A nanobody against an FlgD Ig-like domain-containing protein

The target was an FlgD Ig-like domain-containing protein from unclassified Candidatus Stahlbacteria, and the sequence used may be just one domain of it. The starting binder was a 122-residue nanobody (VHH). All the structures here, and every gain, loss or lack of change, are computed estimates rather than measurements.

Target sequence: MKKILLFFLLFTFSGCDIVEVETKGIIKNLRFSPSAFDPYRGNTKIRYSLSKSATVTIWIERDEKLVRNIATDIKETQGTHEHSWLGGDNTQHFVSVGTYIGVVVTGDERGEATVEVFHW

Starting design: QVQLQESGGGLVQAGGSLRLSCAASGNIFSTSDVGWYRQAPGKEREFVAGIKRSGSTDYADSVKGRFTISRDNAKNTVYLQMNSLKPEDTAVYYCAVIVTDEDDPDEVYMYWGQGTQVTVSS

Computed backbone of the complex, before any changes:
């Protein structure tokens, strides 16, 4: 199975398993800030912390398809990091309204966060 | 957390009118920006009309003069009055609320309703 060290929980009625919660991996607190934005008026940042130095790759996807490369194989130190996304795809067009996933990968660890794109 | 429910959709002849309603759980509309969006089959979701917490309104060019957004804080409801409907207005209409975090002004959240179908026959 995957090497995910996650624990609980919890909850019992979820029916999956009974688990202990523990901190896993080196990617922490992965999120977009703001969690929703309008590319015509602003941008967002994908933010996270590393518990130790690592090489990271970051991209945006929707419906399991690549939308935008943010960073590829960059070396980052322990601590908090952020990277901007202006709401554009790899062909430099603003993406459509909807939910997007930011992905951060280091080694065999993968973290994901969502962001909403809207147009006003 | 925030739940939105649209109602008032249906089938109407071209030139007719409908009034959509968006009700929220909790008293969120007086302190948030609220928008109506629509999605026709095979098309991307697009902005239709919005009302900011200040009371300021905005409209997509394709609906200006025909649609009116309003808010009734006593009923915790936002309305979209749609007049002079055209077949190209046929879509699922979604209510959305856009909330700026009280403690972090750089944080913005968005919540969608389930959608209500509007069909305009020619």
């Amino acid at each position: 199975m995957k090497k995910i060290l996650l624990f609980f929980l919890l909850f019992t009625f979820s029916g999956c398993d009974i688990v202990e919660v523990e901190t896993k991996g080196i990617i922490k607190n992965l999120r977009f800030s703001p969690s929703a934005f309008d590319p015509y008026r602003g941008n967002t940042k994908i933010r996270y912390s590393l518990s130790k130095s690592a090489t990271v790759t970051i991209w945006i996807e929707r419906d399991e398809k690549l939308v935008r490369n943010i960073a590829t194989d960059i070396k980052e130190t322990q601590g908090t990091h952020e990277h901007s996304w202006l709401g554009g795809d790899n062909t430099q067009h603003f993406v459509s309204v909807g939910t997007y996933i930011g992905v951060v990968v280091t080694g065999d660890e993968r973290g994901e966060a969502t962001v909403e794109v809207f147009h006003w | 957390q925030v739940q939105l429910q649209e109602s008032g959709g249906g089938l109407v002849q071209a030139g007719g009118s409908l009034r959509l309603s968006c009700a929220a759980s909790g008293n969120i509309f007086s302190t948030s920006d609220v928008g109506w969006y629509r999605q026709a089959p095979g098309k991307e979701r697009e902005f239709v009309a919005g009302i900011k917490r200040s009371g300021s309104t905005d409209y997509a060019d394709s609906v200006k003069g025909r649609f009116t957004i309003s808010r009734d804080n006593a009923k915790n409801t936002v309305y979209l009055q749609m007049n002079s409907l055209k077949p190209e207005d046929t879509a699922v209409y979604y209510c959305a609320v856009i909330v700026t975090d009280e403690d972090d002004p750089d944080e913005v959240y968005m919540y969608w309703g389930q959608g209500t179908q509007v069909t305009v026959s020619s």

Residues are numbered sequentially along each chain, not by an antibody numbering scheme. The starting nanobody sat across two stretches of the target. Its CDR3 ran along target S33 to A36, with binder E107 and V108 making hydrogen bonds there, while binder I98 and M110 lay against target F118. The target's last residue, W120, was surrounded by binder D33, F47, K52, D58 and I98. The nanobody's framework took part too: Y37 hydrogen-bonded to the backbone of target H119, W112 to target E116, and E44 and R45 rested against target S96 and V97.

Each step applied one or two swaps to the baseline, meaning the best design up to that point.

Step 1. The binder swap V108H, in CDR3, made the modelled interface deteriorate sharply. The valine had rested against target P34 while its backbone hydrogen-bonded to the backbone of target S35 and A36. With histidine, the nanobody could not be placed reliably, so there were no new contacts to read. Histidine has the same backbone groups, which points to the side chain as the cause. Valine is compact, nonpolar and favors an extended chain, and a larger, polar ring may have disturbed the close backbone pairing.

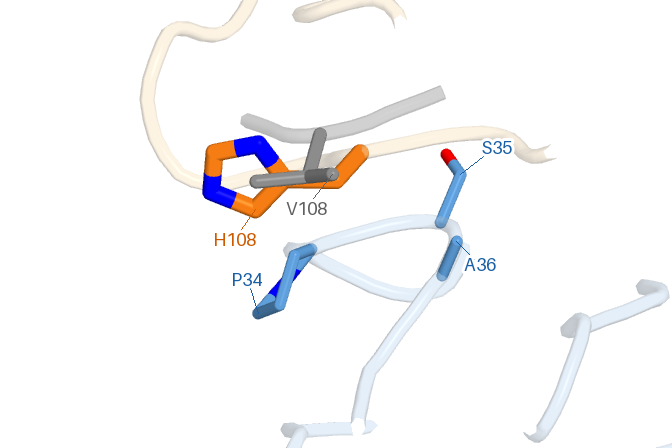
V108H, laid onto the earlier design's pose beside target P34, S35 and A36, with the old side chain gray, the new one orange and the target's residues blue. Only one of the repeated predictions is pictured each time, with dashes for its possible hydrogen bonds; some don't hold up in repeat predictions, and the text doesn't count them.

Step 2. With D58E in CDR2 and V108M in CDR3, the modelled interface deteriorated. Binder D58 had both touched and hydrogen-bonded to target W120, and V108 had lain against target P34. The variant's position on the target was uncertain. Glutamate keeps the charge but carries it one carbon farther out, while methionine stays nonpolar but is longer and lacks valine's branching. Either mismatch in shape could have been responsible.

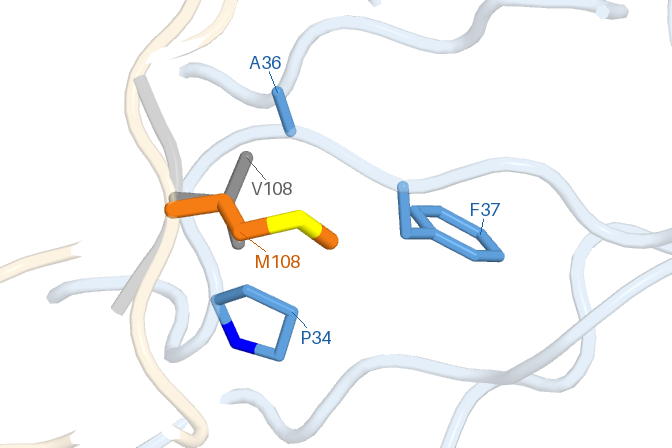
V108M, shown with target P34, A36 and F37.

Step 3. G35F in CDR1 was paired with I51P in CDR2, and the modelled interface deteriorated severely. Both binder residues had only grazed target W120, and no dependable arrangement emerged for the variant. A phenyl ring in place of glycine may have taken up space the tryptophan needed. Proline, which lacks a backbone NH, could also have distorted the nanobody's own strand.

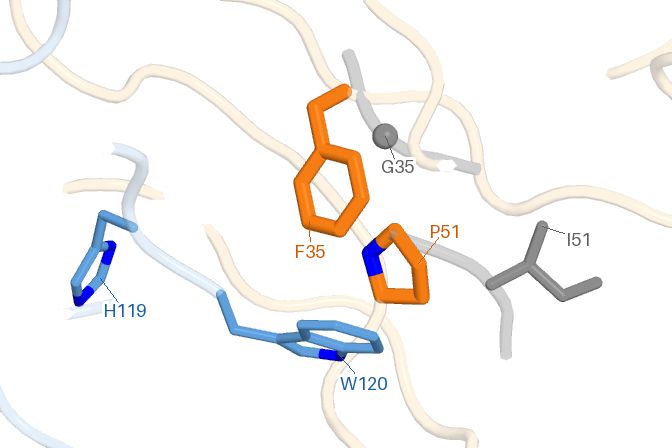
G35F and I51P, shown with target H119 and W120.

Step 4. A large deterioration of the modelled interface followed the single CDR2 swap K52W. The lysine had lain against target W120, but also near target R41, whose positive charge would be expected to repel it. Tryptophan removed that like charge, yet left the model without a trustworthy placement. Probably a slender, flexible chain could fit beside W120 where a rigid double ring could not.

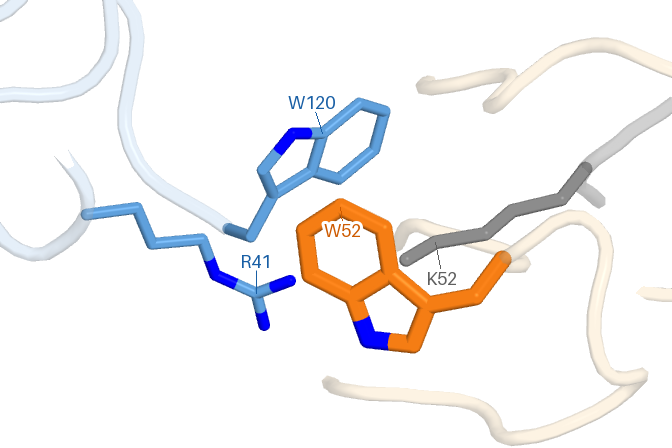
K52W, shown with target R41 and W120.

Step 5. S54Y in CDR2 and V99K in CDR3 together improved the modelled interface. Neither binder position made a lasting contact with the target, before or after. Elsewhere, binder K52 no longer sat close to target R41, which may have eased some repulsion. Beyond that, the contacts did not explain the gain or show which swap produced it. Both swaps were carried into the new baseline.

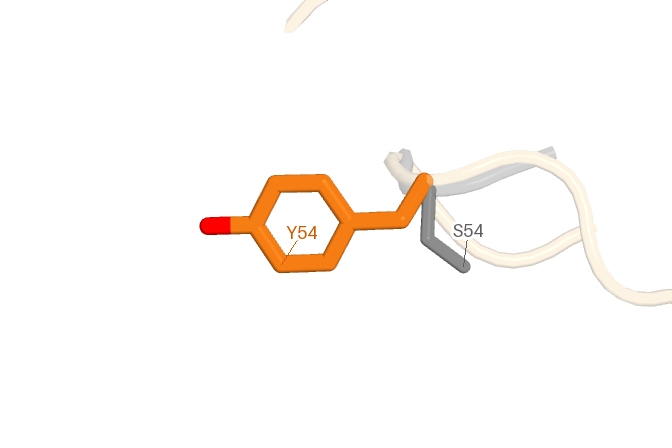
S54Y, with no target residue near enough to be drawn.

Step 6. The modelled interface improved with T100R, in CDR3. Neither threonine nor arginine touched the target consistently, so direct contacts offered no explanation. This binder loop is rich in aspartate and glutamate, and a positive side chain might have helped to settle its shape, though that is only a guess. T100R joined the baseline.

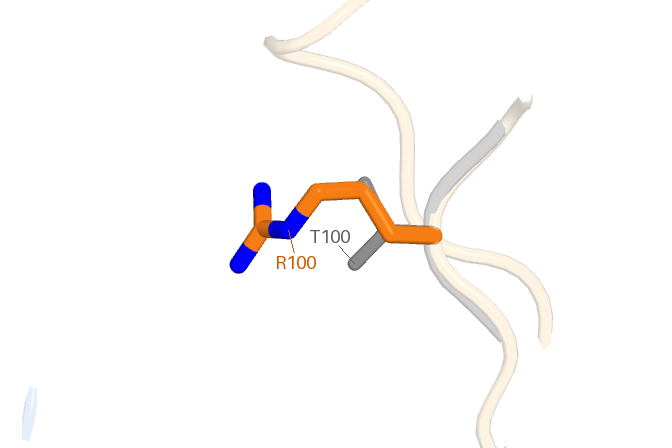
T100R, with no target residue within drawing range.

Step 7. Combining K52M in CDR2 with V108N in CDR3 caused the modelled interface to deteriorate greatly. In this baseline, binder K52 leaned on target W120 and was again near target R41, so the separation seen in step 5 had not lasted. Binder V108 still paired with the target backbone beside P34. The variant found no convincing position. Methionine removed the like charge, but asparagine put a polar amide where a branched hydrocarbon had met the proline ring. Step 1 makes the loss of valine a plausible cause, without clearing K52M.

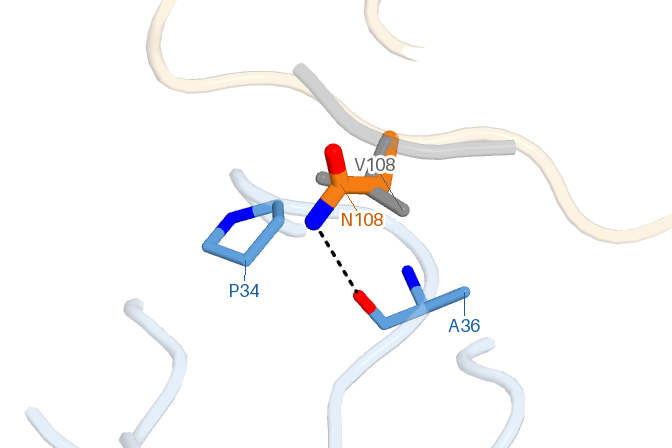
V108N, shown with target P34 and A36.

Step 8. Two CDR3 swaps, I98Y and E107V, brought a steep deterioration in the modelled interface. Binder I98 had been nestled against target F118 and W120. Binder E107 had touched target P34 and S35 and hydrogen-bonded to S35, including its backbone. How the variant would sit was unresolved. Tyrosine may have been too bulky beside the aromatic rings, and valine's side chain cannot accept hydrogen bonds, so either swap could have done the damage.

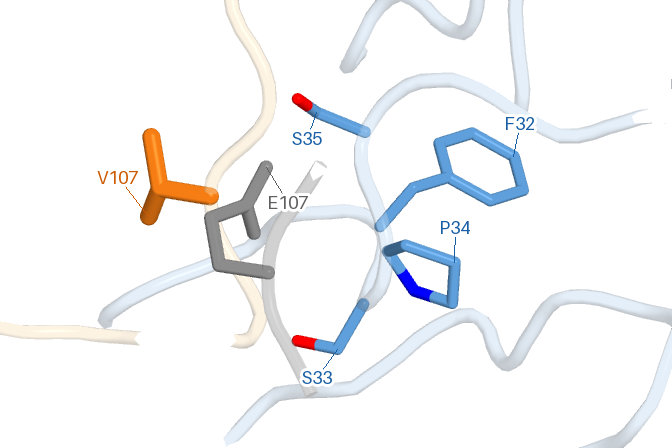
E107V, shown with target F32, S33, P34 and S35.

Step 9. When G35S in CDR1 was made along with D58G in CDR2, the modelled interface deteriorated markedly. Binder G35 had been at the fringe of target W120, and binder D58 had hydrogen-bonded to it. No reliable complex was predicted afterwards. Glycine at 58 removed the carboxylate altogether, while serine at 35 added a hydroxyl in what may be a tight space. Both changed the surroundings of the same tryptophan, and their effects could not be separated.

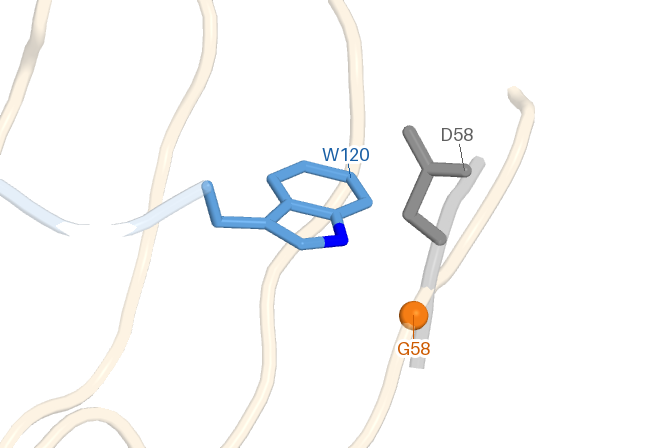
D58G, shown with target W120.

Step 10. R53S, in CDR2, left the modelled interface essentially unchanged. Neither side chain had a persistent contact with the target, which fits a position that tolerated losing both length and charge. Binder Y37 stopped resting against target H119, with no evident overall cost. The baseline kept R53.

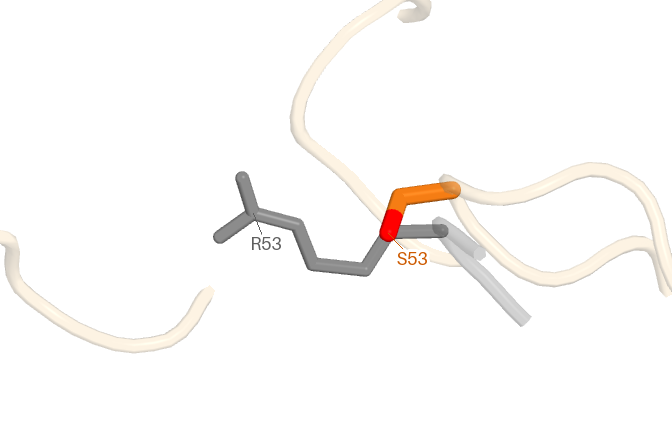
R53S, with no target residue close enough to appear.

Step 11. The CDR3 pair D106M and M110L improved the modelled interface. At binder position 106, methionine only brushed target S33 and P34, as aspartate had. At 110, leucine lay against target E116 and F118, as methionine had. With the partners unchanged, the reason remained uncertain. The less flexible leucine may have fitted the F118 ring more snugly, or removing a negative charge from the acidic loop may have helped. Both swaps entered the baseline.

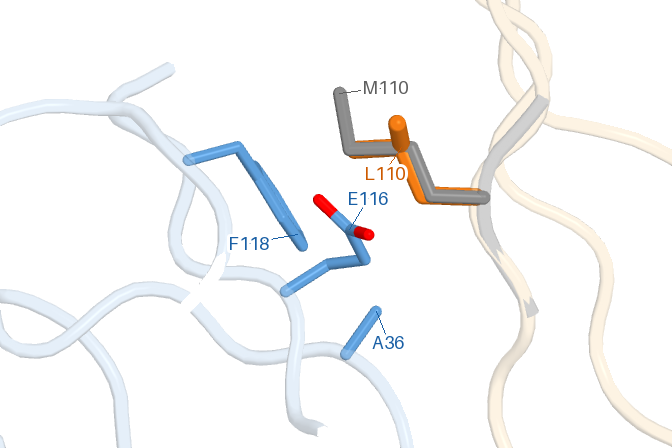
M110L, shown with target A36, E116 and F118.

Step 12. After I98V and V108N, both in CDR3, the modelled interface deteriorated heavily. Binder I98 had bridged target F118 and W120, and V108 had sat against target P34 with its backbone bonded to S35 and A36. The model could not settle on a placement for the variant. Trimming isoleucine by one carbon may have left a gap. However, V108N also featured in the large loss of step 7, so this step said little about I98V alone.

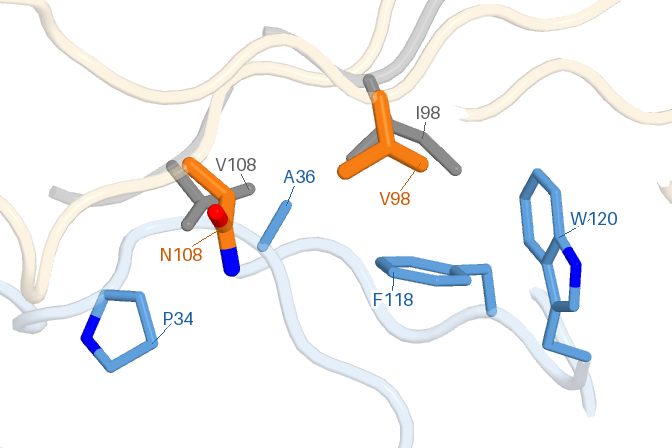
V108N and I98V, shown with target P34, A36, F118 and W120.

Step 13. G50S in CDR2 with Y109F in CDR3 produced a major deterioration of the modelled interface. Binder G50 had made only glancing contact with target W120, and Y109 had rested on target S35. The variant's contacts could not be assigned with confidence. Chemically these were small changes: phenylalanine lost only a hydroxyl, and that group had shown no hydrogen bond to the target. Crowding near W120 by the new serine is therefore plausible, but neither swap was tested alone.

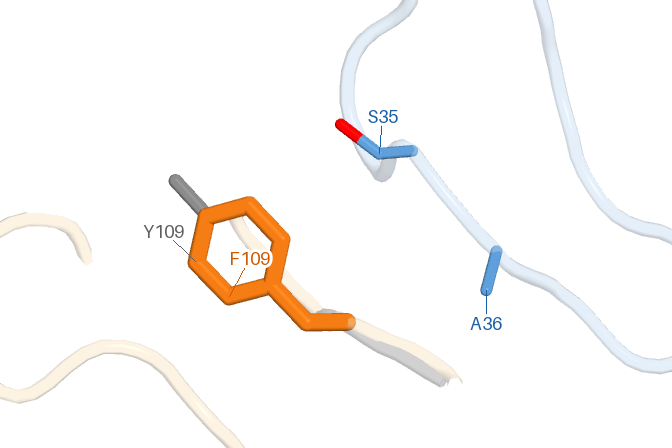
Y109F, shown with target S35 and A36.

Step 14. The modelled interface deteriorated substantially with the neighboring CDR1 swaps V34L and G35M. Here the new contacts could be read. Binder L34 skimmed target W120 just as valine had, while M35 pressed against it where glycine had hardly reached. More contact thus came with a poorer result. Methionine may have intruded on the tryptophan's space, consistent with the losses in steps 3 and 9, although leucine could also have strained the nanobody's core.

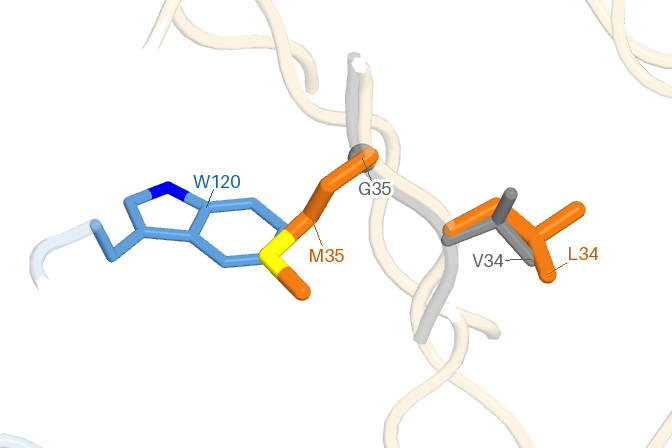
G35M and V34L, shown with target W120.

Step 15. On its own, the CDR3 swap E107I made the modelled interface deteriorate drastically. The glutamate had lain along target P34 and S35 and hydrogen-bonded to S35, and with isoleucine no credible placement remained. A branched hydrocarbon cannot satisfy a serine hydroxyl or a backbone NH. This suggests that the position depended on polar contacts, and that E107V could have been enough to explain step 8.

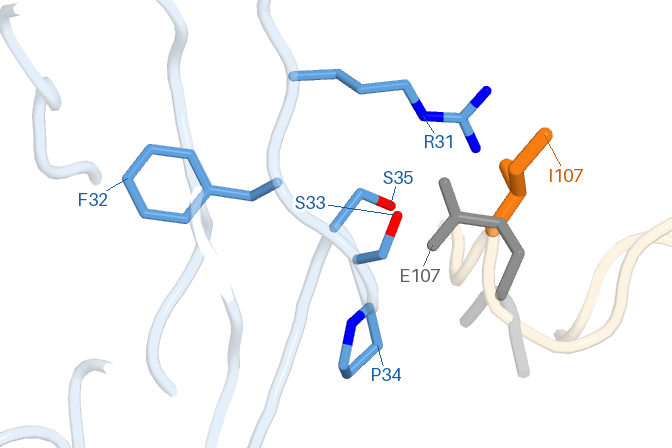
E107I, shown with target R31, F32, S33, P34 and S35.

The best design overall was the baseline from step 11, carrying S54Y, V99K, T100R, D106M and M110L. Its modelled interface was greatly improved over the start, although the prediction was only moderately confident.

Final design: QVQLQESGGGLVQAGGSLRLSCAASGNIFSTSDVGWYRQAPGKEREFVAGIKRYGSTDYADSVKGRFTISRDNAKNTVYLQMNSLKPEDTAVYYCAVIKRDEDDPMEVYLYWGQGTQVTVSS

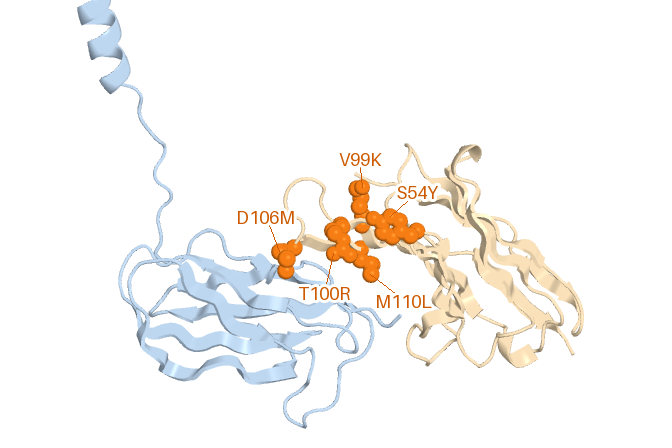
The whole final complex, with the target pale blue, the binder pale orange and the side chains that differ from the start as orange spheres.

For this target, the predictions favor a binder that holds both the S33 to A36 stretch and the aromatic residues F118 and W120. Along the first, they favor a hydrogen-bond acceptor like glutamate at binder 107 and a compact, branched valine at 108, where the backbones pair. Against F118, they favor medium-sized nonpolar side chains, such as binder I98 and L110. Around W120, they favor keeping the slender K52, the hydrogen-bonding D58 and the space left by G35 and G50, though only position 52 was tested alone. Binder D33, Y37, E44, R45, F47 and W112 also lined the interface but were never varied.

The predictions argue against branched nonpolar residues at 107, larger or polar ones at 108, and added bulk around W120. They favor leaving those core contacts intact and exploring nearby, since four of the five retained swaps lay at positions with little or no direct contact with the target.